# Shaping a nanobody against citrate lyase acyl carrier protein

The target is a bacterial citrate lyase acyl carrier protein. The site of interest spans several β-strands, their neighbouring loops and a helical flank, mixing nonpolar side chains with charged ones.

Target sequence: MELKKTAVAGTMESSDIMVTVEPRESGGIVLELTSSVMKQYGRRIERVIRETAAELGVEHALICAVDKGALDCTVRARVSAAIFRAAERENITWEVGK

Starting nanobody: QVQLVESGGGLVQAGGSLRLACIASGRTSGIIYTAWFRQAPGKEREFVAAILWRGGATYYGESVKGRFTISRDNAKNTVYLQMNRLKPEDTAVYFCAAIVRLGDGTYYSLAIEFWGQGTQVTVSS

A model of the two together, with the target as the first chain:
């Protein structure tokens, strides 16, 4: 999927994750992550973010995520929404993150 | 690394306005977001507003939408929170936070949160 602009989804509210996706021409997926539960769940949050981006066919991007305790389903939803918005697409499929 | 100093708090009557400032110093080139949070006695810390350093997009907590405005002065590494139509419910310690990238953009780059000391805002009825 071709990303055309920087886009954001989610909030910094409790139980949410704010995800920023910035297009890049090379360098793969670079993830900048902070989380209120980093020690316990940081690896899991990273995995969900990277899997969601890969499933959507994103090859190069800078992804910044500020997690305030989001469930995996919320993480997938926010990453997907940010990616579709960055690609200037409005269709979110149920195949992502289920 | 990044140091944040809040200012502009104080006592104000309901319906009034205050402008908070958050001055960032140190390694500021890595800042991704600057955000405001608040905490009233006996309550959990609440998200107030955030501004994305690149592009300047802004985000607000539901309780402050339409009344508060976050802005940034790039030349001064300063983020402002303009608080209008203040209510007694807005009484809290307001904290500035910065989300800063760590690393050089490798696969395992991390971000970290830096916090200011807080500034008291008190809204009397």
């Amino acid at each position: 999927m071709e990303l055309k602009k920087t886009a954001v989804a989610g909030t910094m509210e409790s139980s949410d994750i704010m995800v920023t996706v910035e297009p890049r021409e090379s360098g793969g997926i670079v993830l900048e992550l902070t989380s209120s539960v980093m020690k316990q769940y940081g690896r899991r949050i990273e995995r969900v973010i990277r899997e969601t981006a890969a499933e959507l066919g994103v090859e190069h991007a800078l992804i910044c995520a500020v997690d305030k305790g989001a469930l995996d389903c919320t993480v997938r939803a926010r990453v997907s929404a940010a990616i579709f918005r960055a690609a200037e697409r409005e269709n979110i499929t149920w195949e992502v993150g289920k | 690394q990044v140091q944040l100093v809040e200012s502009g708090g104080g006592l104000v009557q309901a319906g009034g306005s205050l402008r908070l400032a958050c001055i960032a110093s140190g390694r500021t080139s890595g800042i991704i977001y600057t955000a405001w949070f608040r905490q009233a006695p006996g309550k959990e810390r609440e998200f107030v507003a955030a501004i994305l350093w690149r592009g300047g997009a802004t985000y607000y907590g539901e309780s402050v939408k339409g009344r508060f405005t976050i802005s940034r002065d790039n030349a001064k590494n300063t983020v402002y929170l303009q608080m209008n139509r203040l209510k007694p419910e807005d009484t809290a310690v307001y904290f500035c936070a910065a989300i800063v990238r760590l690393g050089d953009g490798t696969y395992y780059s991390l971000a970290i949160e830096f916090w200011g000391q807080g500034t008291q805002v008190t809204v009397s009825s």

Numbering runs sequentially along each chain and follows no antibody scheme. All structures here are computer models, and all outcomes are predicted from them rather than measured. Each mutant is made from, and compared with, the best design so far, called the incumbent.

## T106L/Y107H/L110A/A111Y

The starting nanobody has no reliable placement on the target, so its contacts are unknown. What happens when CDR3 takes T106L/Y107H/L110A/A111Y?

Prediction: The mutant is a poorer predicted binder. It also lacks a dependable pose, so contacts cannot tell us why.

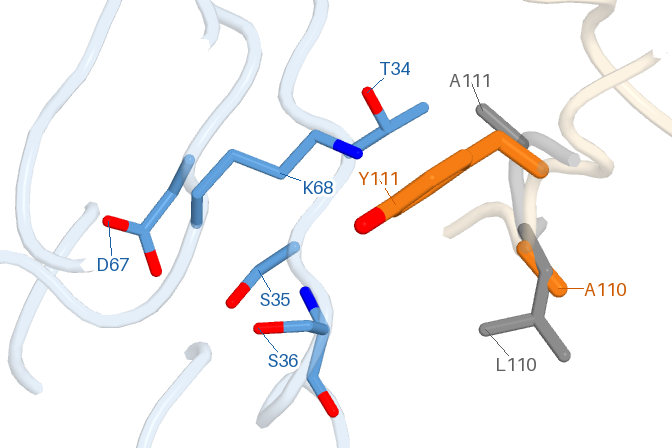
Binder A111Y and L110A near target T34, S35 and K68, with the old binder laid onto the new pose (old side chains gray, new ones orange, target residues blue). Throughout, dashed lines are the polar contacts of just the one model drawn; the text goes by what most predictions agree on, which may be fewer bonds.

## Y33F

Binder Y33 lies in CDR1, with no partners we can assign. What does removing its hydroxyl through Y33F do?

Prediction: Predicted affinity decreases. The hydroxyl may be useful here, but the placement remains too uncertain to say how.

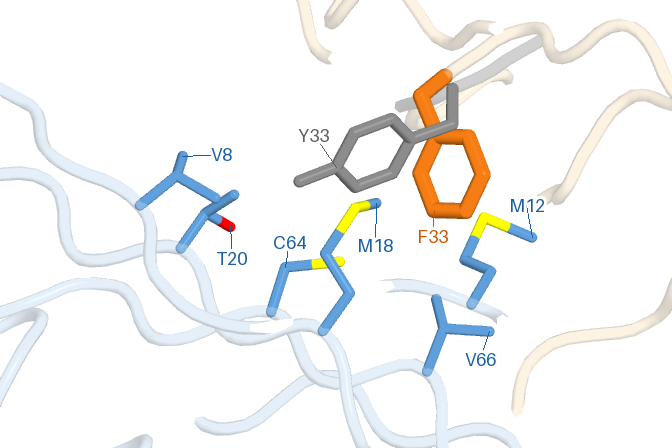
Binder Y33F beside target M12, M18 and T20.

## Y33F/G105D

Suppose Y33F comes with G105D, which puts an acid in place of a flexible CDR3 glycine. How does the pair fare?

Prediction: It underperforms the starting design in silico, again without a trustworthy pose to explain the result.

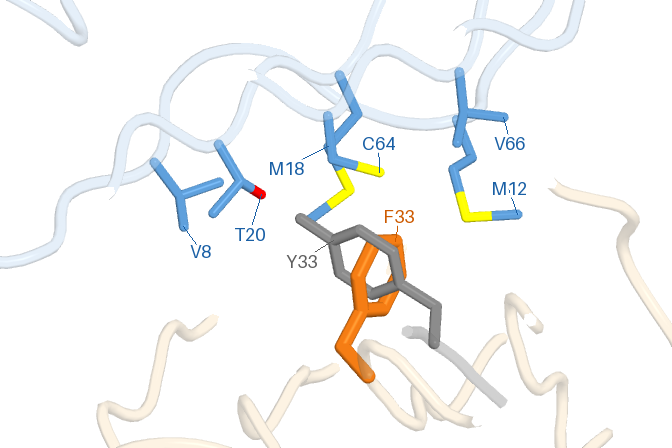
The Y33F substitution of this pair, with target M18, T20 and V66.

## L52M/I112K

Neither L52 in the binder's CDR2 nor I112 in its CDR3 has known contacts. What follows from L52M/I112K?

Prediction: This is a better predicted binder and becomes the incumbent. A defined pose appears, with binder M52 resting against target T6 and T20, while K112 makes no lasting contact. Flexible methionine may fit that surface more easily than branched leucine, although the two substitutions are not separated.

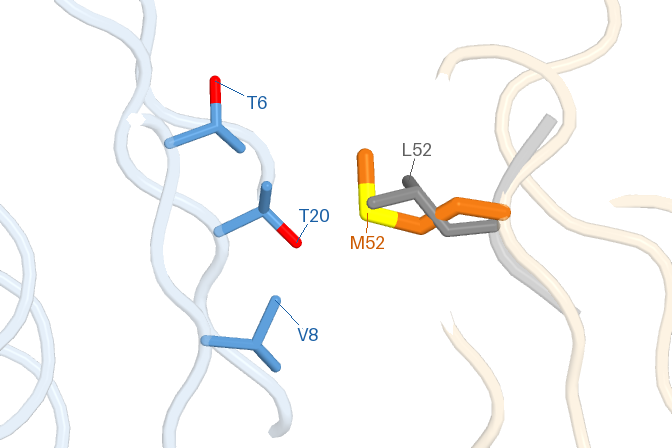
Binder L52M with target T6, V8 and T20.

## Y33A/M52L

In the new incumbent, binder Y33 lies against target M12 and M18 and hydrogen-bonds to T20, while binder M52 meets target T6 and T20. What should we expect of Y33A/M52L?

Prediction: Predicted affinity decreases sharply, and the pose becomes uncertain. Removing the ring while restoring leucine plausibly disturbs the packing around target T20.

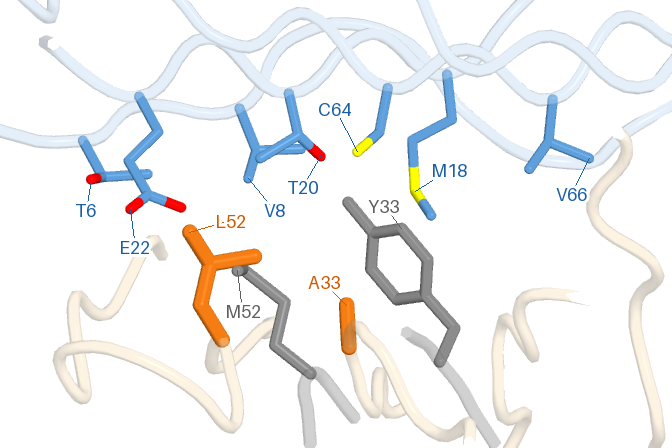
Binder Y33A and M52L among target T6, M18 and T20.

## R54K/A111Y

Binder R54, in CDR2, forms a salt bridge with target E22. Binder A111, in CDR3, pairs its backbone with target L33 and touches T34. How does R54K/A111Y compare?

Prediction: It is a far poorer predicted binder, with no settled placement. Lysine keeps the charge but shortens the reach, and tyrosine may crowd the paired backbones. Either could be responsible.

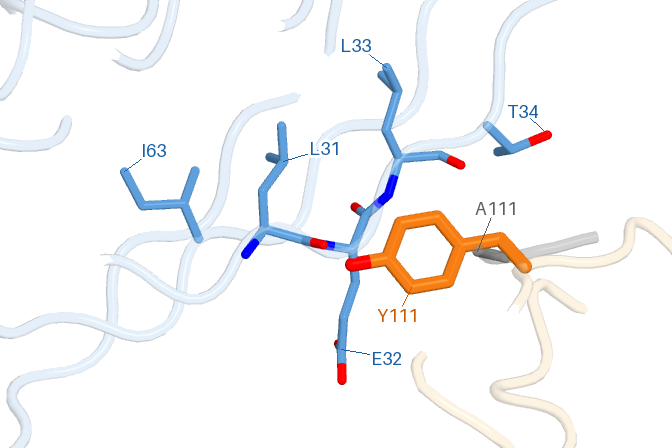
Binder A111Y, laid onto the earlier design's pose, beside target E32, L33 and T34.

## Y33F/I99L

Binder Y33 hydrogen-bonds to target T20, and I99 in CDR3 leans on target V66. What comes of Y33F/I99L?

Prediction: The mutant underperforms badly in silico and cannot be placed reliably. Phenylalanine has no hydroxyl to offer, and leucine branches at a different carbon, so both polar contact and fit may suffer.

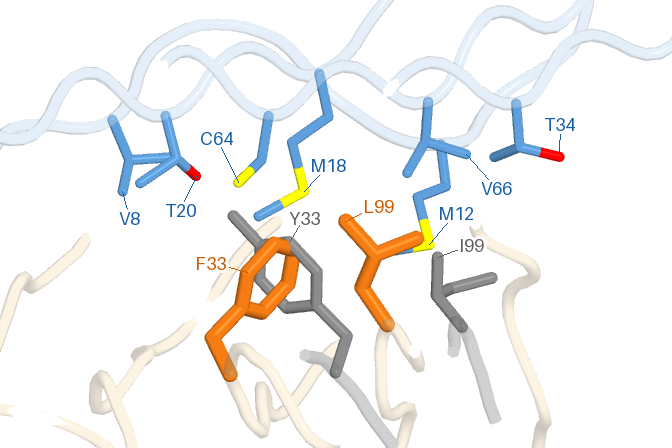
Binder Y33F and I99L with target M18, T20 and V66.

## R101I/T106N/Y107W/L110I

In CDR3, binder R101 forms a salt bridge with target E32, and L110 contacts target M38. Binder T106 and Y107 only graze target V30 and R50, respectively. Where does R101I/T106N/Y107W/L110I take us?

Prediction: To a much poorer predicted binder without a clear pose. Losing the charge that pairs with target E32 is one possible cause among four simultaneous changes.

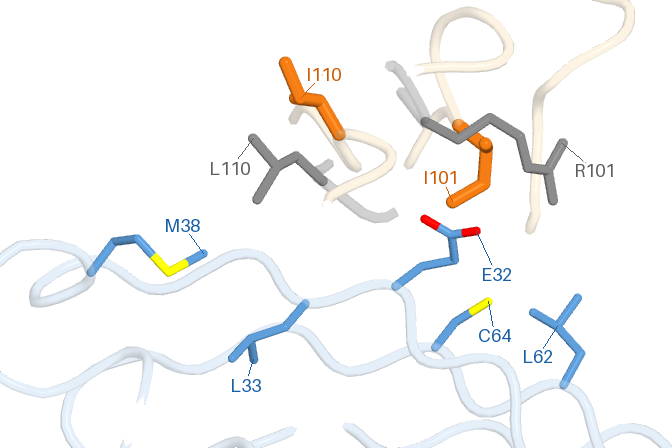
Binder R101I and L110I near target E32, L33 and M38.

## Y33L/Y107D/L110E/E113P

Binder Y33 meets target M12, M18 and T20. In CDR3, Y107 brushes target R50, L110 touches target M38, and E113 pairs with the charge of target K68. What does Y33L/Y107D/L110E/E113P do?

Prediction: Predicted affinity decreases greatly, and no dependable pose remains. An acid beside nonpolar target M38, or a proline constraining the loop, could contribute.

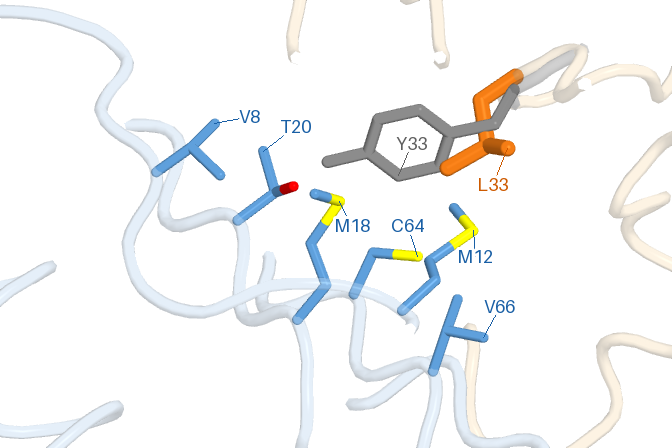
Binder Y33L, laid onto the earlier design's pose, with target M12, M18 and T20.

## I32L

Binder I32, in CDR1, sits against target E32 and C64. How does its isomer do, in I32L?

Prediction: It underperforms in silico by a wide margin, and its placement is unresolved. Since size and hydrophobicity hardly change, the position probably depends on isoleucine's β-branched shape.

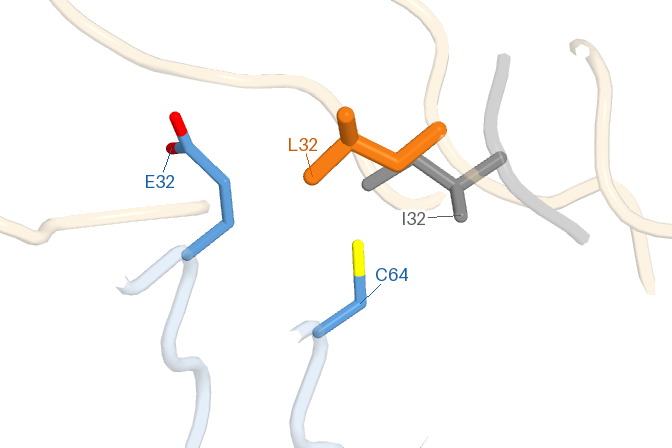
Binder I32L beside target E32 and C64.

## M52L/G105D

Binder M52 contacts target T6 and T20, while G105 skims target R24 and V30. What is the effect of M52L/G105D?

Prediction: The mutant is a poorer predicted binder, lacking a reliable pose. Both returns to leucine at 52 lose the pose, which suggests a role for methionine, though each comes with another substitution.

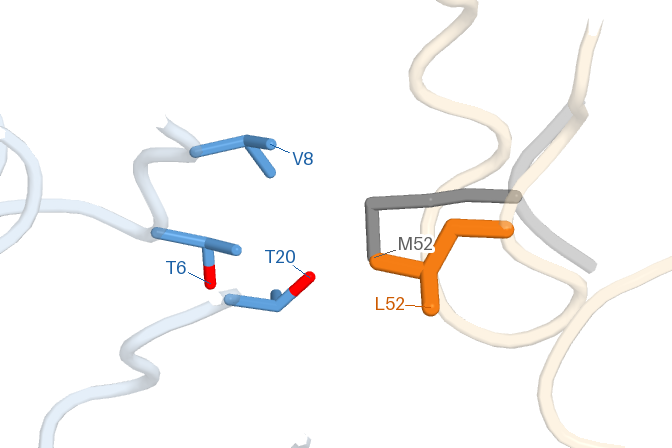
Binder M52L with target T6, V8 and T20.

## Y59N

Binder Y59, in CDR2, lies across target V8 and M18. What if Y59N exchanges its ring for a small amide?

Prediction: Predicted affinity increases, and Y59N is carried forward. N59 hydrogen-bonds to the backbone of target G10. Elsewhere, binder Y33 gains packing against target T20 and a hydrogen bond to the target's C64 backbone, and binder A35 reaches target M12. The smaller residue may let this whole face settle closer.

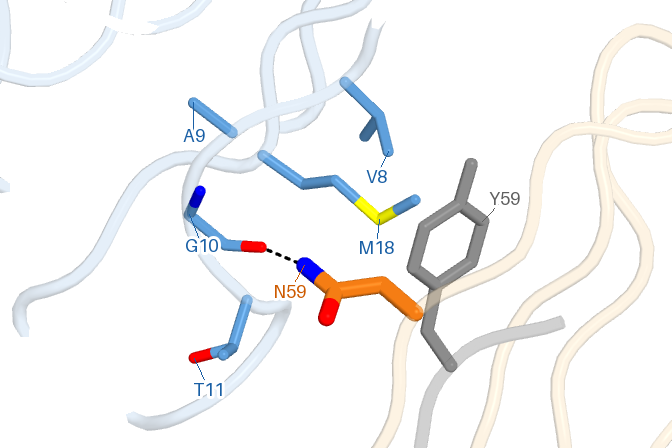
Binder Y59N near target V8, G10 and M18.

## Y33L/G105Y

Binder Y33 now touches target M12, M18, T20, C64 and V66, whereas G105 merely brushes target V30. How does Y33L/G105Y fare?

Prediction: It is a far poorer predicted binder. Binder L33 keeps only target M18, and Y105 finds no stable partner. Despite some new packing elsewhere, binder A35 loses target M12, and Y107 loses both its backbone pairing with target L31 and its packing against R50. The interface seems to shift, with neither substitution singled out.

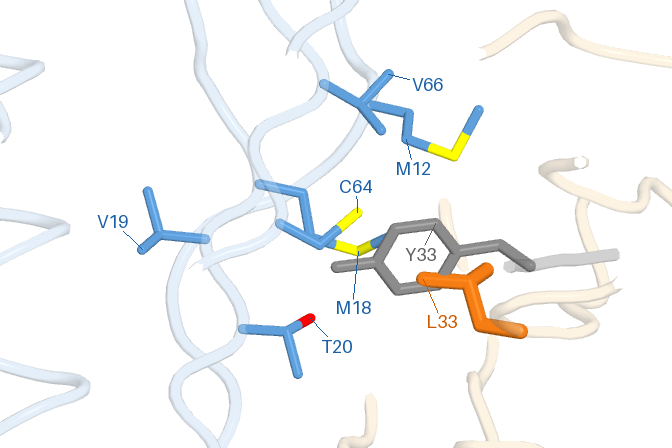
Binder Y33L among target M12, M18, T20 and C64.

## Y33R/A57F/I99L/K112R

Binder Y33 holds that same broad patch, and I99 contacts target V66. Binder A57 in CDR2 and K112 in CDR3 lightly touch target V8 and T34, respectively. What about Y33R/A57F/I99L/K112R?

Prediction: Predicted affinity decreases steeply, leaving no credible pose. Arginine may be costly to bury in a largely nonpolar patch, but the other substitutions could matter too.

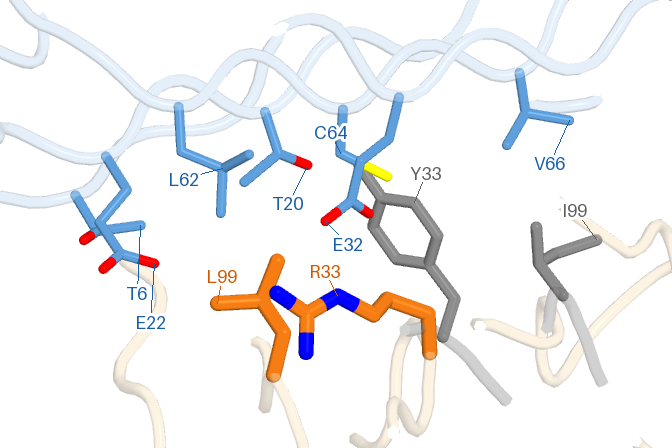
Binder Y33R and I99L with target T20, C64 and V66.

## Y33L/I99V/S109T/E113M

Besides those contacts of binder Y33 and I99, S109 in CDR3 pairs its backbone with target L31 and L33 and touches E32. Binder E113 forms a salt bridge with target K68. What results from Y33L/I99V/S109T/E113M?

Prediction: The mutant outperforms the incumbent in silico and replaces it. Binder L33 touches target M12, V99 spans target T34 and V66, T109 keeps serine's contacts, and M113 lies along target K68. Binder Y107 gives up its pairing with target L31 and packing on R50 to meet R43 and E46, while binder Y108 gains target M38.

Closer contact with the helical flank may offset the lost polar bonds, and β-branched threonine generally suits an extended backbone. No single substitution earns the credit, but tyrosine at 33 is evidently dispensable in this company.

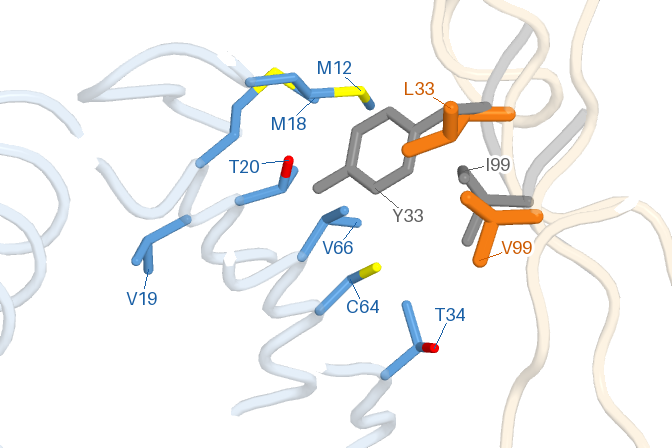
Binder Y33L and I99V near target M12, T34 and V66.

## I32N

Binder I32 still rests on target E32 and C64. What happens when I32N makes it polar?

Prediction: Predicted affinity decreases markedly. N32 keeps target C64 and hydrogen-bonds to T20 but leaves E32, while binder M113 moves from target K68 to M12. The new hydrogen bond apparently cannot repay the loss of isoleucine's fit.

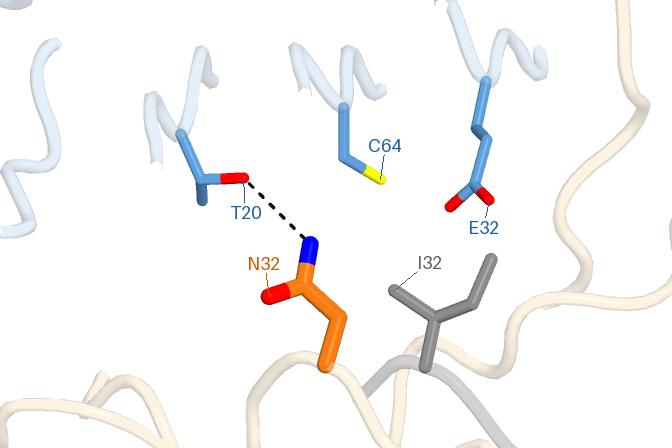
Binder I32N with target T20, E32 and C64.

## Y108F/L110I

In CDR3, binder Y108 nestles among target L31, L33, M38, G42 and E46, while L110 just reaches target L33 and M38. How does Y108F/L110I compare?

Prediction: It is a better predicted binder and the new incumbent. F108 keeps the same neighbours, and I110 only grazes target L33. The contacts do not explain the gain, though a ring without a hydroxyl may be easier to bury there.

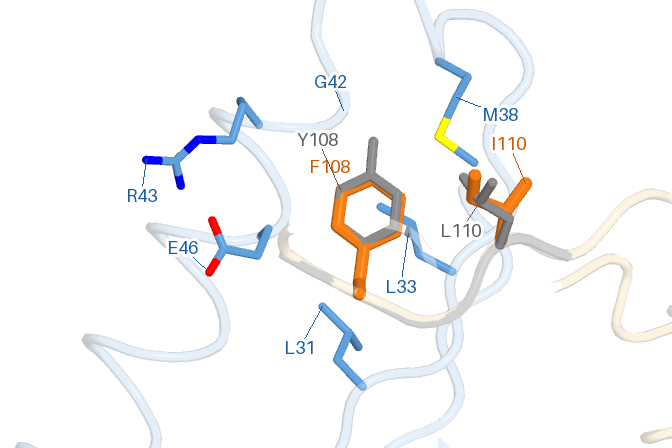
Binder Y108F and L110I among target L31, L33, M38 and E46.

## N59Y/T106S/Y107R/T109S

Binder N59 touches target V8 and bonds to the G10 backbone, while T106 has no regular partner. Binder Y107 engages target R43, E46 and R50, and T109 runs along target L31 to L33. What does N59Y/T106S/Y107R/T109S bring?

Prediction: The mutant underperforms heavily in silico. Y59 regains target M18 but loses the G10 bond, and S106 skims target V30. R107 bonds to the backbone at target G27 and L31 but leaves R43 and E46, while S109 stays paired without packing on target E32. Undoing Y59N and withdrawing a ring from the helix may both contribute.

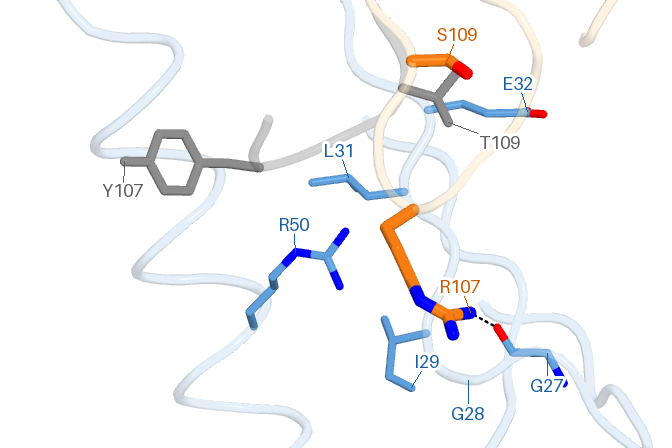
Binder Y107R and T109S near target G27, L31, E32 and R50, with the old binder laid onto the new pose.

## I32R/R54H

Binder I32 contacts target E32 and C64, and R54 forms a salt bridge with target E22, close to the like-charged R24. What is the effect of I32R/R54H?

Prediction: This is a much poorer predicted binder. R32 gains a salt bridge with target E32 but loses C64, and H54 makes no persistent contact. The new charge pair probably fails to replace isoleucine's packing and the bridge to target E22.

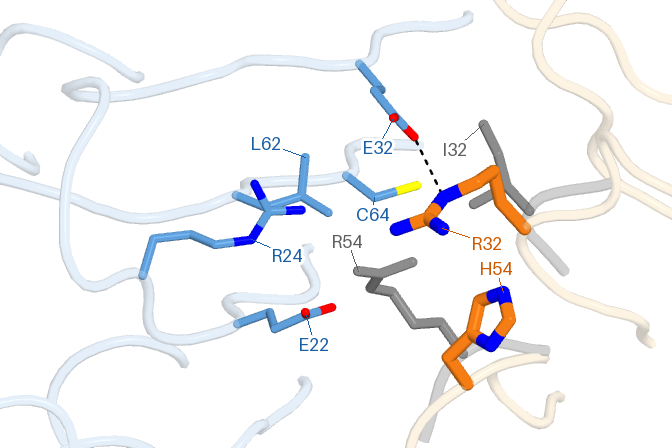
Binder I32R and R54H with target E22, R24, E32 and C64.

## What this target wants from a binder

The best design carries Y33L/L52M/Y59N/I99V/Y108F/S109T/L110I/I112K/E113M. It is a far better predicted binder than the start, with a confidently modelled interface.

Final sequence: QVQLVESGGGLVQAGGSLRLACIASGRTSGIILTAWFRQAPGKEREFVAAIMWRGGATNYGESVKGRFTISRDNAKNTVYLQMNRLKPEDTAVYFCAAVVRLGDGTYFTIAKMFWGQGTQVTVSS

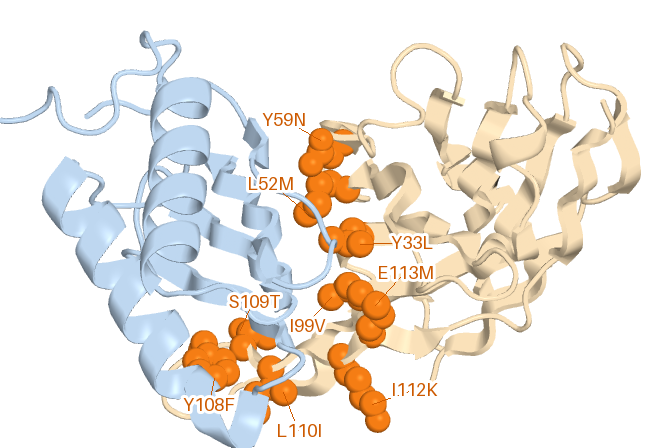
The whole final complex, with the target pale blue, the binder pale orange and side chains that differ from the start as orange spheres.

The predictions favor a CDR3 that pairs with the target's L31 to L33 strand through the backbone of binder T109 and A111. Beside it, the rings of binder Y107 and F108 cover the helical flank, and compact V99 meets target T34 and V66.

Across the strands and loops, they favor well-fitted nonpolar side chains: isoleucine at binder 32 against target E32 and C64, methionine at 52 against target T20 and C64, and binder L33, A35, F37 and F47 around target M12. A small amide at 59 suits the target's G10 backbone, and arginines at 54 and 101 pair with target E22 and E32.

Above all, the predictions argue against replacing binder I32, even with its isomer or for a new polar bond. Leucine at 52 or 99, tyrosine at 111, a charge at 107 and loss of either arginine also look unfavorable, although that evidence comes only from combined substitutions.